Substitutions in a nanobody directed at a bacterial MutS-like domain

The nanobody covers a surface made up of a helix near the target's N-terminus, several strands and the adjoining loops, where hydrophobic side chains and glycines lie among polar groups. The target is a bacterial protein containing a DNA mismatch repair MutS-like N-terminal domain.

Target sequence: MIAKKLINRYKELKQQVPDCILVMQVGIFMQVMNDDAHTIAELTGLQLQMGGDVNQPVVVGGFPHSGLNKYVGLLVREGHSVAVALQDEQKERHIREIIRVEIQKL

Starting nanobody sequence: QVQLVESGGGLVQAGGSLRLSCVVSGSVSGDVEFGWYRQAPGKQRELVAAISFNNMIYYVDSVKGRFTISKDNAKKTVYLQMNSLKPEDTADYFCNLENVVTPSLDVWGQGTQVTVSS

Modelled complex:
């Protein structure tokens, strides 16, 4: 099960970028949760898992950090803005990059 | 006070198999990620396989379909099953543990040598 601290941090960061797909580093993996997990799975075939606890279930997908550029590229090509959160040595996670797609705003 | 001890390396003919073991001693929280890394002479250490605390699994492309990472929580052991070995797999293999929640130094084993003769 994903640690409650990681789920809470994802939700906190997502509030800063509600219009972006948030990919958050957890170790050597980039993780996505809930609606963002479903979006990336539709586009890429990424397998999803249930995480969290029985009272607060969370849908989780993940891919290796080494594939970050590939997955971000796919999301951007499909019109999704992406926020990338990275961990530091203190295992604190912060958004370090935001790639915004210029959607044709008519 | 967490320690990792690898075993199972050795000399094997191309096409052969080996199973590496990484035994974890000490107290470990459930929020850890395990990795197998390798380092060939003159090269940088590379990640070969990893298994997250929530069982996400990674393999580098060169070993997909040949290597399998697994863990046995009861034995506190992480395995790397290596099949269809190639001379290019020759390296020192290291087990690594990272806590993904608390700030701590990564834990590394001392390594086990795998030599694949052609």
């Amino acid at each position: 099960m994903i640690a409650k601290k990681l789920i809470n941090r994802y939700k906190e960061l997502k509030q800063q970028v509600p219009d972006c797909i948030l990919v958050m580093q957890v170790g050597i993996f980039m993780q996505v949760m809930n609606d963002d997990a479903h979006t990336i799975a539709e586009l890429t075939g990424l397998q999803l898992q249930m995480g969290g606890d029985v009272n607060q279930p969370v849908v989780v997908g993940g891919f290796p950090h080494s594939g970050l550029n590939k997955y971000v590229g796919l999301l951007v090509r499909e019109g999704h803005s992406v926020a990338v959160a990275l961990q530091d040595e203190q295992k604190e996670r912060h958004i370090r990059e935001i790639i915004r797609v210029e959607i044709q705003k008519l | 006070q967490v320690q990792l001890v690898e075993s199972g390396g050795g000399l094997v003919q191309a096409g052969g198999s080996l199973r590496l073991s990484c035994v974890v001693s000490g107290s470990v929280s459930g929020d850890v990620e395990f990795g197998w890394y390798r380092q060939a002479p003159g090269k940088q250490r590379e990640l070969v396989a990893a298994i997250s605390f929530n069982n996400m699994i990674y393999y580098v492309d060169s070993v997909k379909g040949r290597f399998t990472i697994s863990k046995d929580n009861a034995k506190k052991t992480v395995y790397l099953q290596m099949n269809s070995l190639k001379p290019e797999d020759t390296a020192d293999y290291f087990c690594n543990l990272e806590n993904v929640v608390t700030p701590s130094l990564d834990v590394w084993g001392q390594g086990t040598q795998v030599t694949v003769s052609s």

All structures and effects described here are predictions from modelling, with no experimental test behind them. Residues are numbered sequentially along each chain, not by an antibody scheme. Each mutant is built on and compared with the template, the best design up to that point.

M56F, in CDR2, is predicted to improve binding. The methionine lies against target F29, Q31, G61 and G62, and the phenylalanine keeps these contacts while extending to target Q49 and V60. Glycines leave the backbone exposed, so a broad, flat ring probably covers this patch better than a flexible chain. Elsewhere, binder V101 gains target K5 and binder N54 loses target I2. The mutant becomes the template.

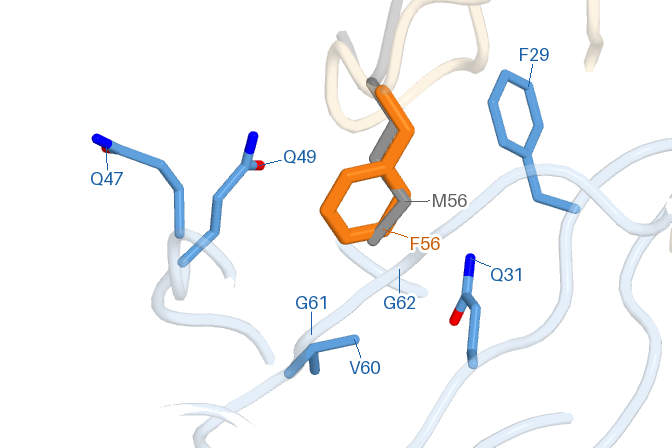
M56F beside target F29, Q31, Q49, V60, G61 and G62, with the old side chain gray, the new one orange and target residues blue. In every panel, a dashed line is a polar contact in that particular model; some don't hold up in repeat predictions, and the text doesn't count them.

D31E, in CDR1, leaves predicted affinity about the same. The aspartate only grazes target A3, whereas the longer glutamate rests against it. Binder V101 meanwhile loses target K5, and the substitution is not kept.

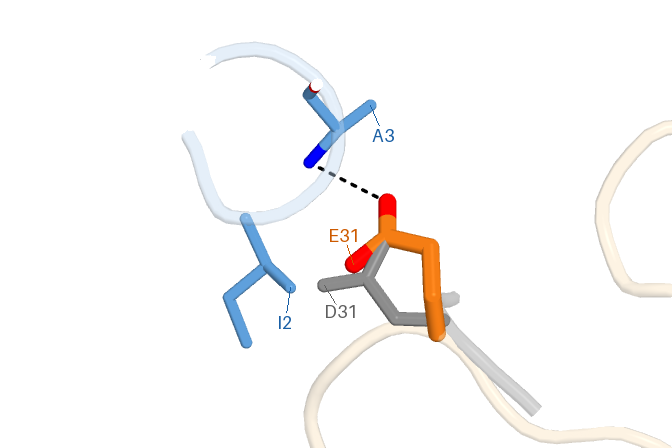
D31E with target I2 and A3.

V100L, in CDR3, is predicted to be harmless, with no gain. Either side chain contacts target V26, and the backbone hydrogen bond to target R93 persists. Nearby, binder D106 gains a salt bridge to target K91 while binder E98 loses its packing against that lysine. The template is unchanged.

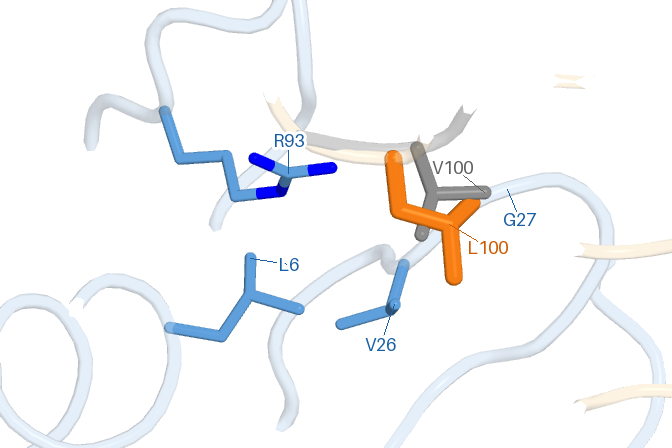
V100L among target L6, V26, G27 and R93.

With D31E in CDR1 and N54L and Y58A in CDR2, predicted affinity rises. Binder E31 meets target I2 and A3 and hydrogen-bonds to the A3 backbone. Position 54 trades a backbone hydrogen bond with target Q49 for hydrophobic contact with target V60. Binder A58 gives up the tyrosine's contact with target I28 but keeps F29 and P64, and binder A50 now reaches target F29. D31E alone was neutral, so the gain may come from the CDR2 changes or from the combination. All three substitutions enter the template.

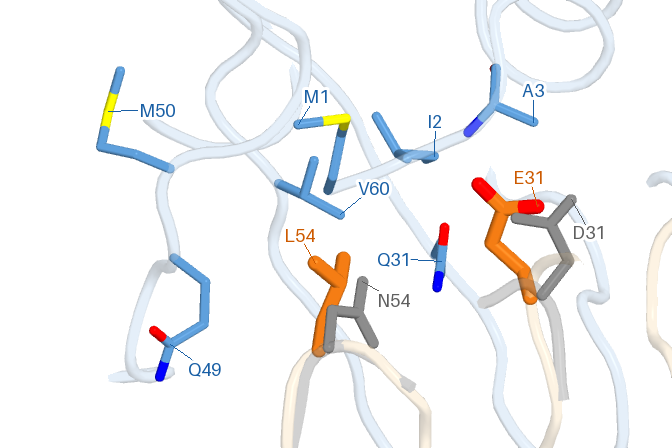
N54L and D31E near target I2, A3, Q49 and V60.

Combining F56W and A58Y in CDR2 with N99S in CDR3 makes little difference to computed binding. The tryptophan covers target F29, Q31, G61 and G62 but misses Q49 and V60. The tyrosine retains only target P64, and the serine lacks the backbone hydrogen bond that N99 makes to target K91. These losses would suggest a penalty, so the contacts do not explain the result. None of the substitutions is kept.

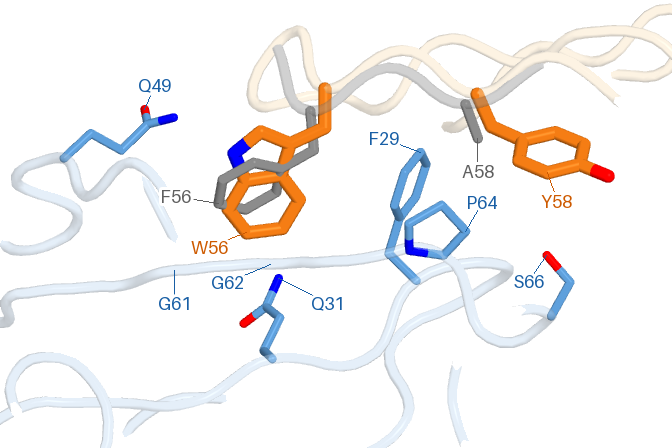
F56W and A58Y with target F29, Q31, G61, G62 and P64.

V100I, in CDR3, has no clear effect on predicted affinity. The isoleucine preserves the contact with target V26 and the backbone bond to target R93, and also reaches target L6. Binder V101 loses L6, however, so a hydrophobic contact seems merely to pass between neighbours. Valine stays.

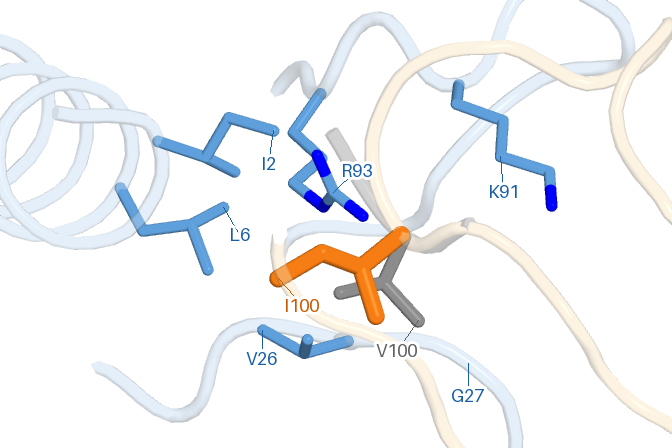
V100I next to target L6, V26 and R93.

E33F, in CDR1, is predicted to impair binding. The glutamate lies along target G27, I28 and F29 and hydrogen-bonds to the I28 backbone. Phenylalanine touches target V26, G27 and F29 but loses I28, and its ring cannot replace the hydrogen bond. Binder E98 also loses its bond to target Q87. The likely lesson is that the exposed backbone of the I28 loop needs a polar partner more than extra hydrophobic cover. The template retains E33.

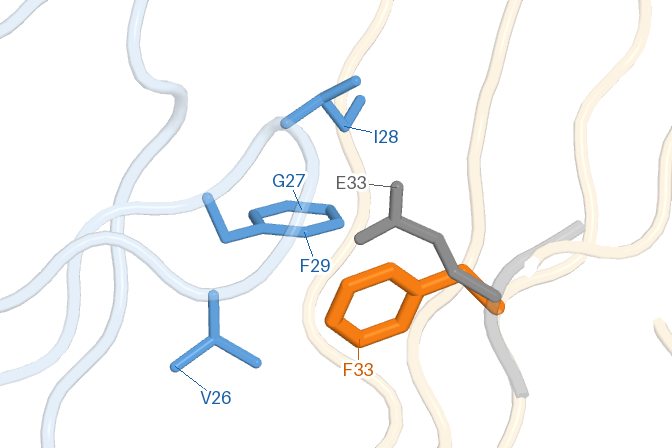
E33F against target V26, G27, I28 and F29.

When E31R in CDR1 is combined with F53L and F56L in CDR2, computed binding goes down sharply. Arginine keeps target I2 but loses A3 and the hydrogen bond to its backbone. Leucine at 53 only brushes target I2 and A3, where phenylalanine rested on M1 and I2. Leucine at 56 holds target F29, Q49 and G61 but releases Q31, V60 and G62. Coverage thins at all three sites, so the loss cannot be assigned to one, and the mutant is discarded.

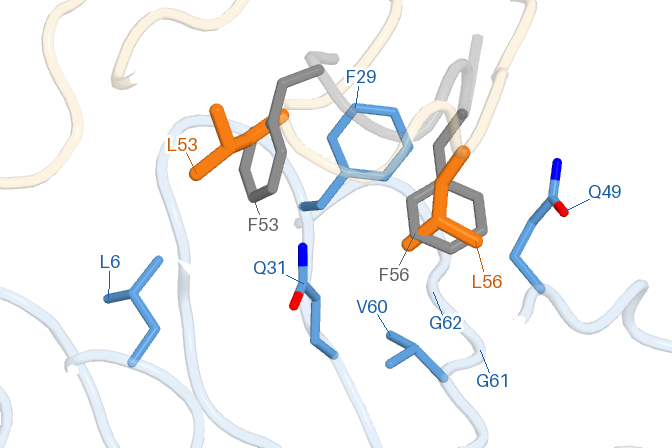
F56L and F53L with target L6, F29, Q31, Q49, V60, G61 and G62.

V101T, in CDR3, is predicted to be neutral. Threonine is close to valine in shape and maintains the contact with target L6. A backbone hydrogen bond to target K5 appears without evident benefit, and the template stays as it is.

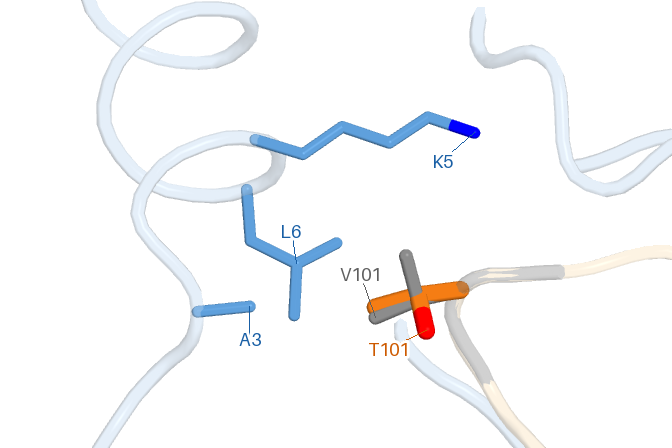
V101T beside target A3, K5 and L6.

E33R, F56H and N99L, in CDR1, CDR2 and CDR3 respectively, are together predicted to be very harmful. The mutant cannot be placed reliably on the target, so its contacts are unknown. It reverses the charge of the residue bonded to the target I28 backbone, puts a smaller, more polar ring at 56, and replaces the asparagine whose backbone bonds to target K91. Any of these could contribute, and none is carried forward.

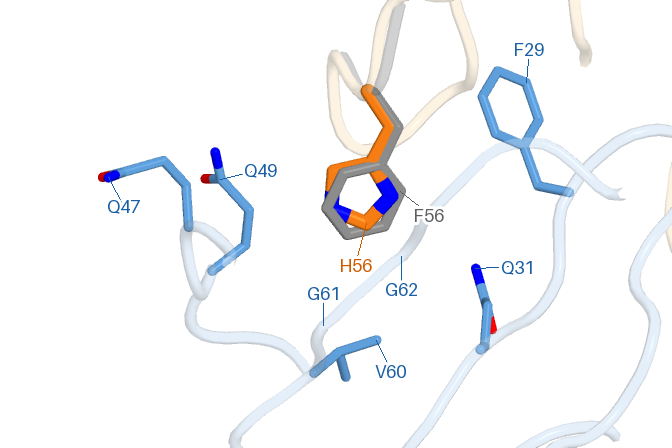
F56H with target F29, Q31, Q49, V60, G61 and G62.

Predicted affinity holds steady with A50I in CDR2. Isoleucine touches target I28 and F29, just as alanine does, so the added bulk finds no new partner. Binder V100 gains target G27, while binder E98 loses its hydrogen bond to target Q87 and its packing against K91. Alanine is retained.

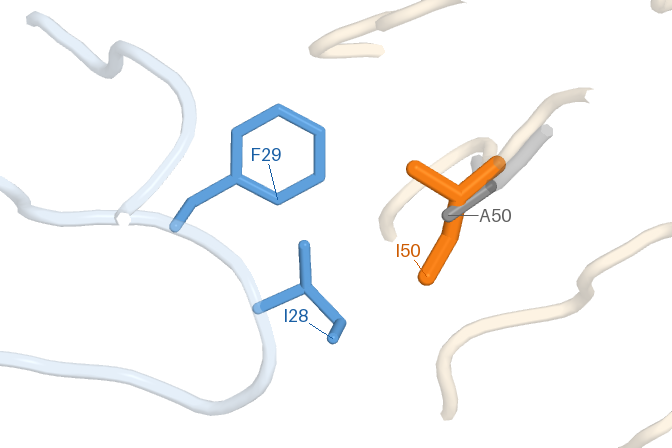
A50I beside target I28 and F29.

I51T, also in CDR2, leaves computed binding essentially unchanged. Both side chains make only marginal contact with target F29, which probably explains why a more polar residue matters so little here. It is not adopted.

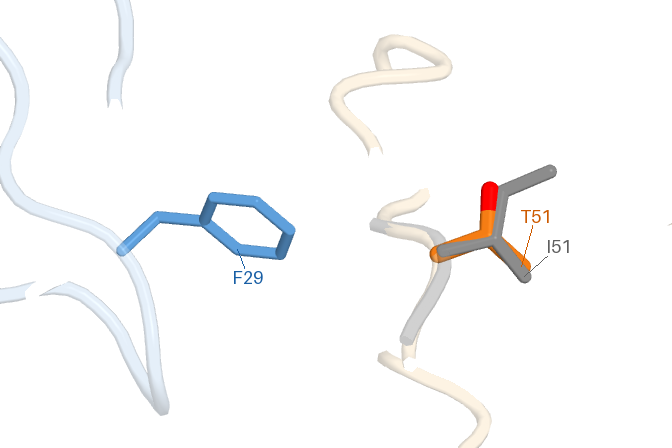
I51T near target F29.

A58Y, which restores the starting residue at this CDR2 position, is predicted to be neither helpful nor harmful. Tyrosine adds target I28 to the alanine's contacts with F29 and P64, while binder A50 loses target F29. This result suggests that Y58A was not the main source of the earlier gain from three substitutions. The template keeps alanine.

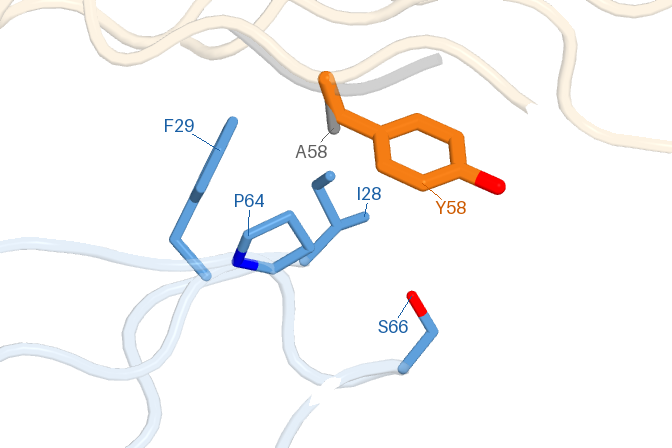
A58Y with target I28, F29 and P64.

With L54F in CDR2, predicted affinity barely moves. The ring keeps the leucine's contact with target V60 and extends to A3 and Q31. Binder F56 loses Q31 at the same time, so the neighbouring rings may be competing for one surface. Leucine remains.

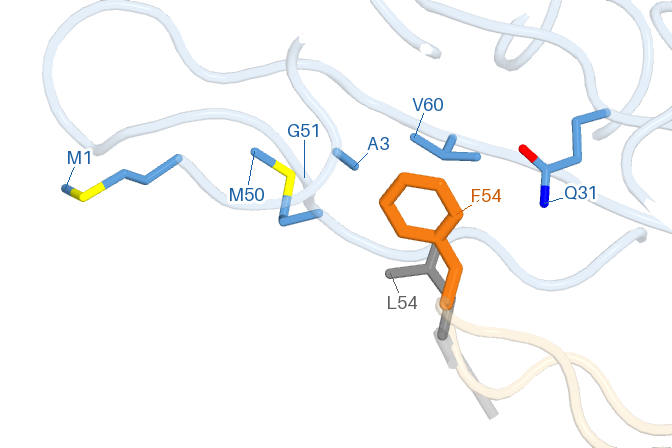
L54F among target A3, Q31 and V60.

F56L on its own is predicted to impair binding. Leucine still meets target F29, Q31, G61 and G62 but falls short of Q49 and V60, much like the starting methionine. Since the tryptophan mutant also missed those residues without a net cost, a broad aromatic face may matter more than any particular contact. The drop is smaller than when E31R and F53L accompanied F56L, suggesting that one or both added to the damage. F56 is kept.

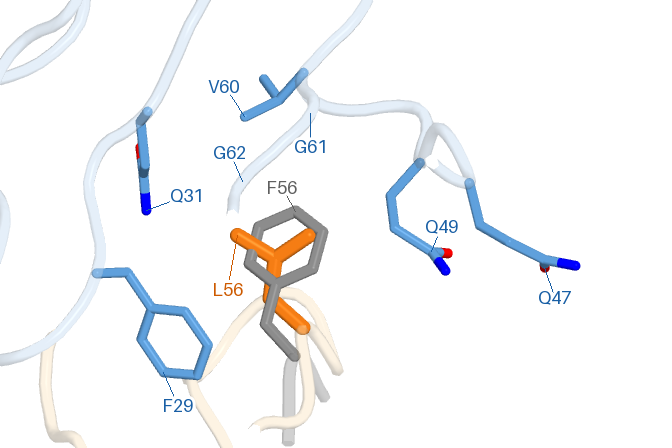
F56L over target F29, Q31, Q49, V60, G61 and G62.

V100L, made this time on the current template, is again predicted to have little effect. The contact with target V26 and the backbone bond to target R93 survive. Binder D106 gains a salt bridge to target K91, and binder V101 loses target L6. The template is unchanged.

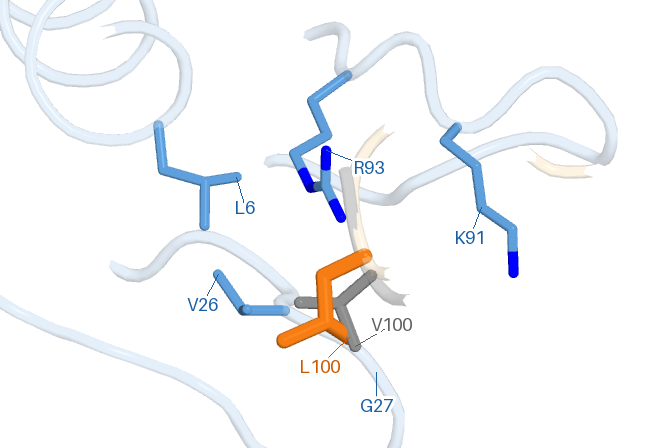
V100L with target L6, V26, K91 and R93.

Predicted affinity falls steeply with the CDR2 substitutions S52R, L54S and F56H. Arginine keeps the serine's contact with target F29, adds V26 and hydrogen-bonds to Q31. However, serine at 54 leaves target V60 and only skims M1 and Q49, and histidine at 56 retains just G62. Binder E31 also loses its bond to the target A3 backbone. The new hydrogen bond apparently cannot offset the lost hydrophobic cover, although the individual effects are not separated. The mutant is set aside.

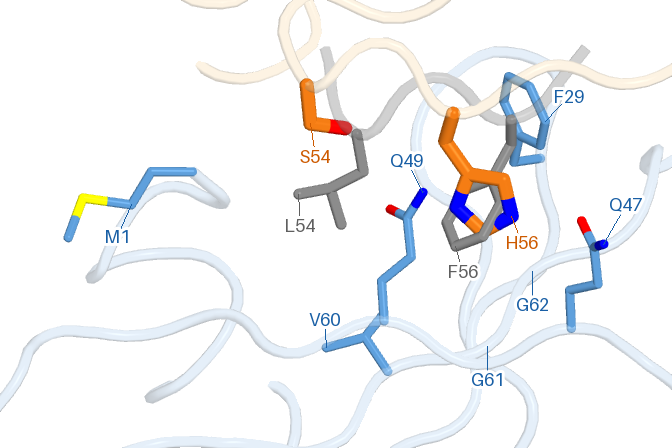
F56H and L54S near target M1, F29, Q49, V60 and G62.

F53Y, in CDR2, is predicted to be helpful. Phenylalanine lies against target M1 and I2, at the very start of the chain. Tyrosine instead contacts target A3, L6 and Q31 and hydrogen-bonds to Q31. Its hydroxyl plausibly anchors the ring between helix and strand, pairing with the glutamine amide while the ring covers nonpolar surface. The gain comes even though binder E98 loses its bond to target Q87. This mutant becomes the template.

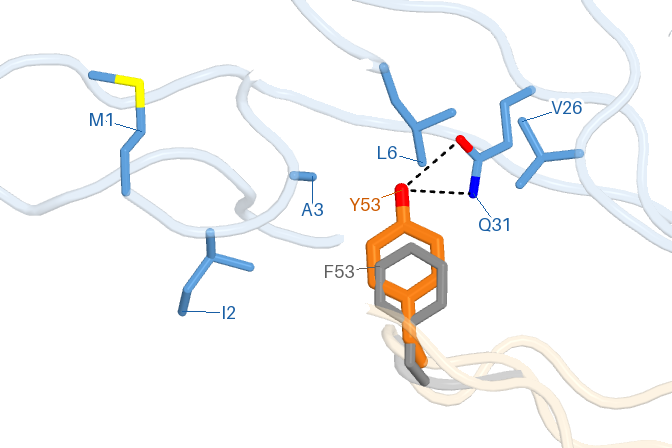
F53Y with target M1, I2, A3, L6 and Q31.

With E33R in CDR1 and V100L and P103T in CDR3, computed binding goes down. Arginine loses target G27, I28 and the hydrogen bond to the I28 backbone, and has only a glancing contact with F29. Leucine preserves the valine's interactions, and threonine adds target K91 to the proline's contact with Q90. Binder Y53 loses its bond to target Q31, and binder E31 shifts its bond from the backbone of target A3 to that of L6. V100L was neutral on earlier templates and E33F was unfavourable, making E33R the likeliest cause, though it is not isolated. The template stands.

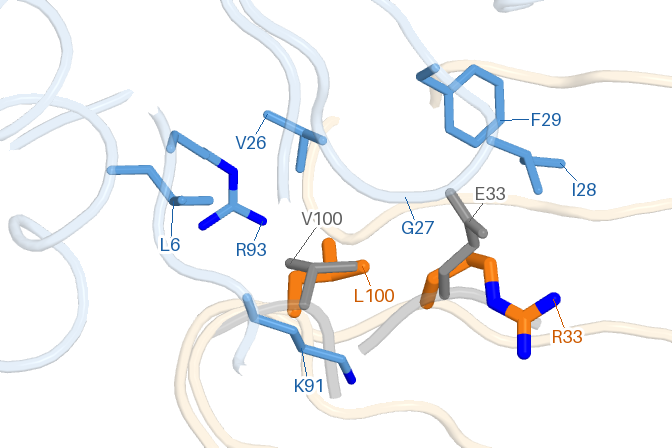
V100L and E33R with target V26, G27, I28, F29 and R93.

The best design overall carries D31E, F53Y, N54L, M56F and Y58A. It is predicted to bind far better than the starting nanobody, and its interface is modelled with confidence.

Final nanobody sequence: QVQLVESGGGLVQAGGSLRLSCVVSGSVSGEVEFGWYRQAPGKQRELVAAISYLNFIAYVDSVKGRFTISKDNAKKTVYLQMNSLKPEDTADYFCNLENVVTPSLDVWGQGTQVTVSS

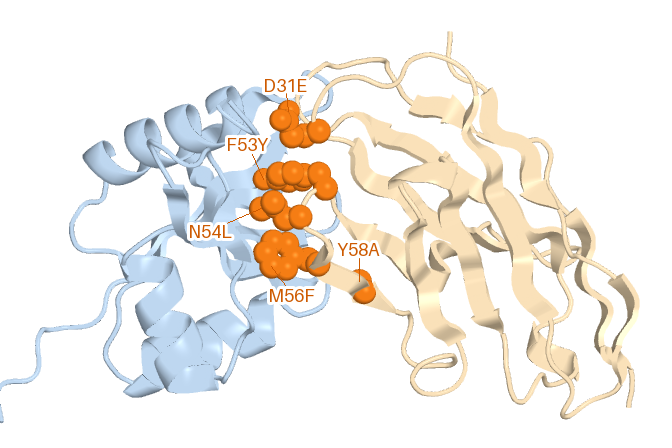
The whole final complex, with the target pale blue, the binder pale orange and the side chains that differ from the start as orange spheres.

The predictions favor a binder that covers the target patch around F29, Q31, V60, G61 and G62 with a broad aromatic ring at position 56. Phenylalanine does better there than methionine or leucine, and tryptophan is tolerated in the one combination tried. Position 53 favors tyrosine, which lies against target A3 and L6 and hydrogen-bonds to Q31. Position 33 favors glutamate, bonded to the target I28 backbone. Leucine or phenylalanine at 54 covers target V60, and glutamate at 31 bonds to the target A3 backbone, although neither position shows a benefit in isolation.

CDR3 completes the modelled interface, with a salt bridge from binder E98 to target K91, a backbone bond from binder V100 to target R93, and binder V101 and P103 resting on target L6 and Q90 respectively. Conservative changes at 100 and 101 bring no predicted gain, nor does extra bulk at 50 or 58. The predictions argue against replacing E33 with phenylalanine or shrinking the ring at 56 to leucine. Histidine at 56 and arginine at 31, 33 or 52 also warrant caution, although they appear only in unfavourable combinations.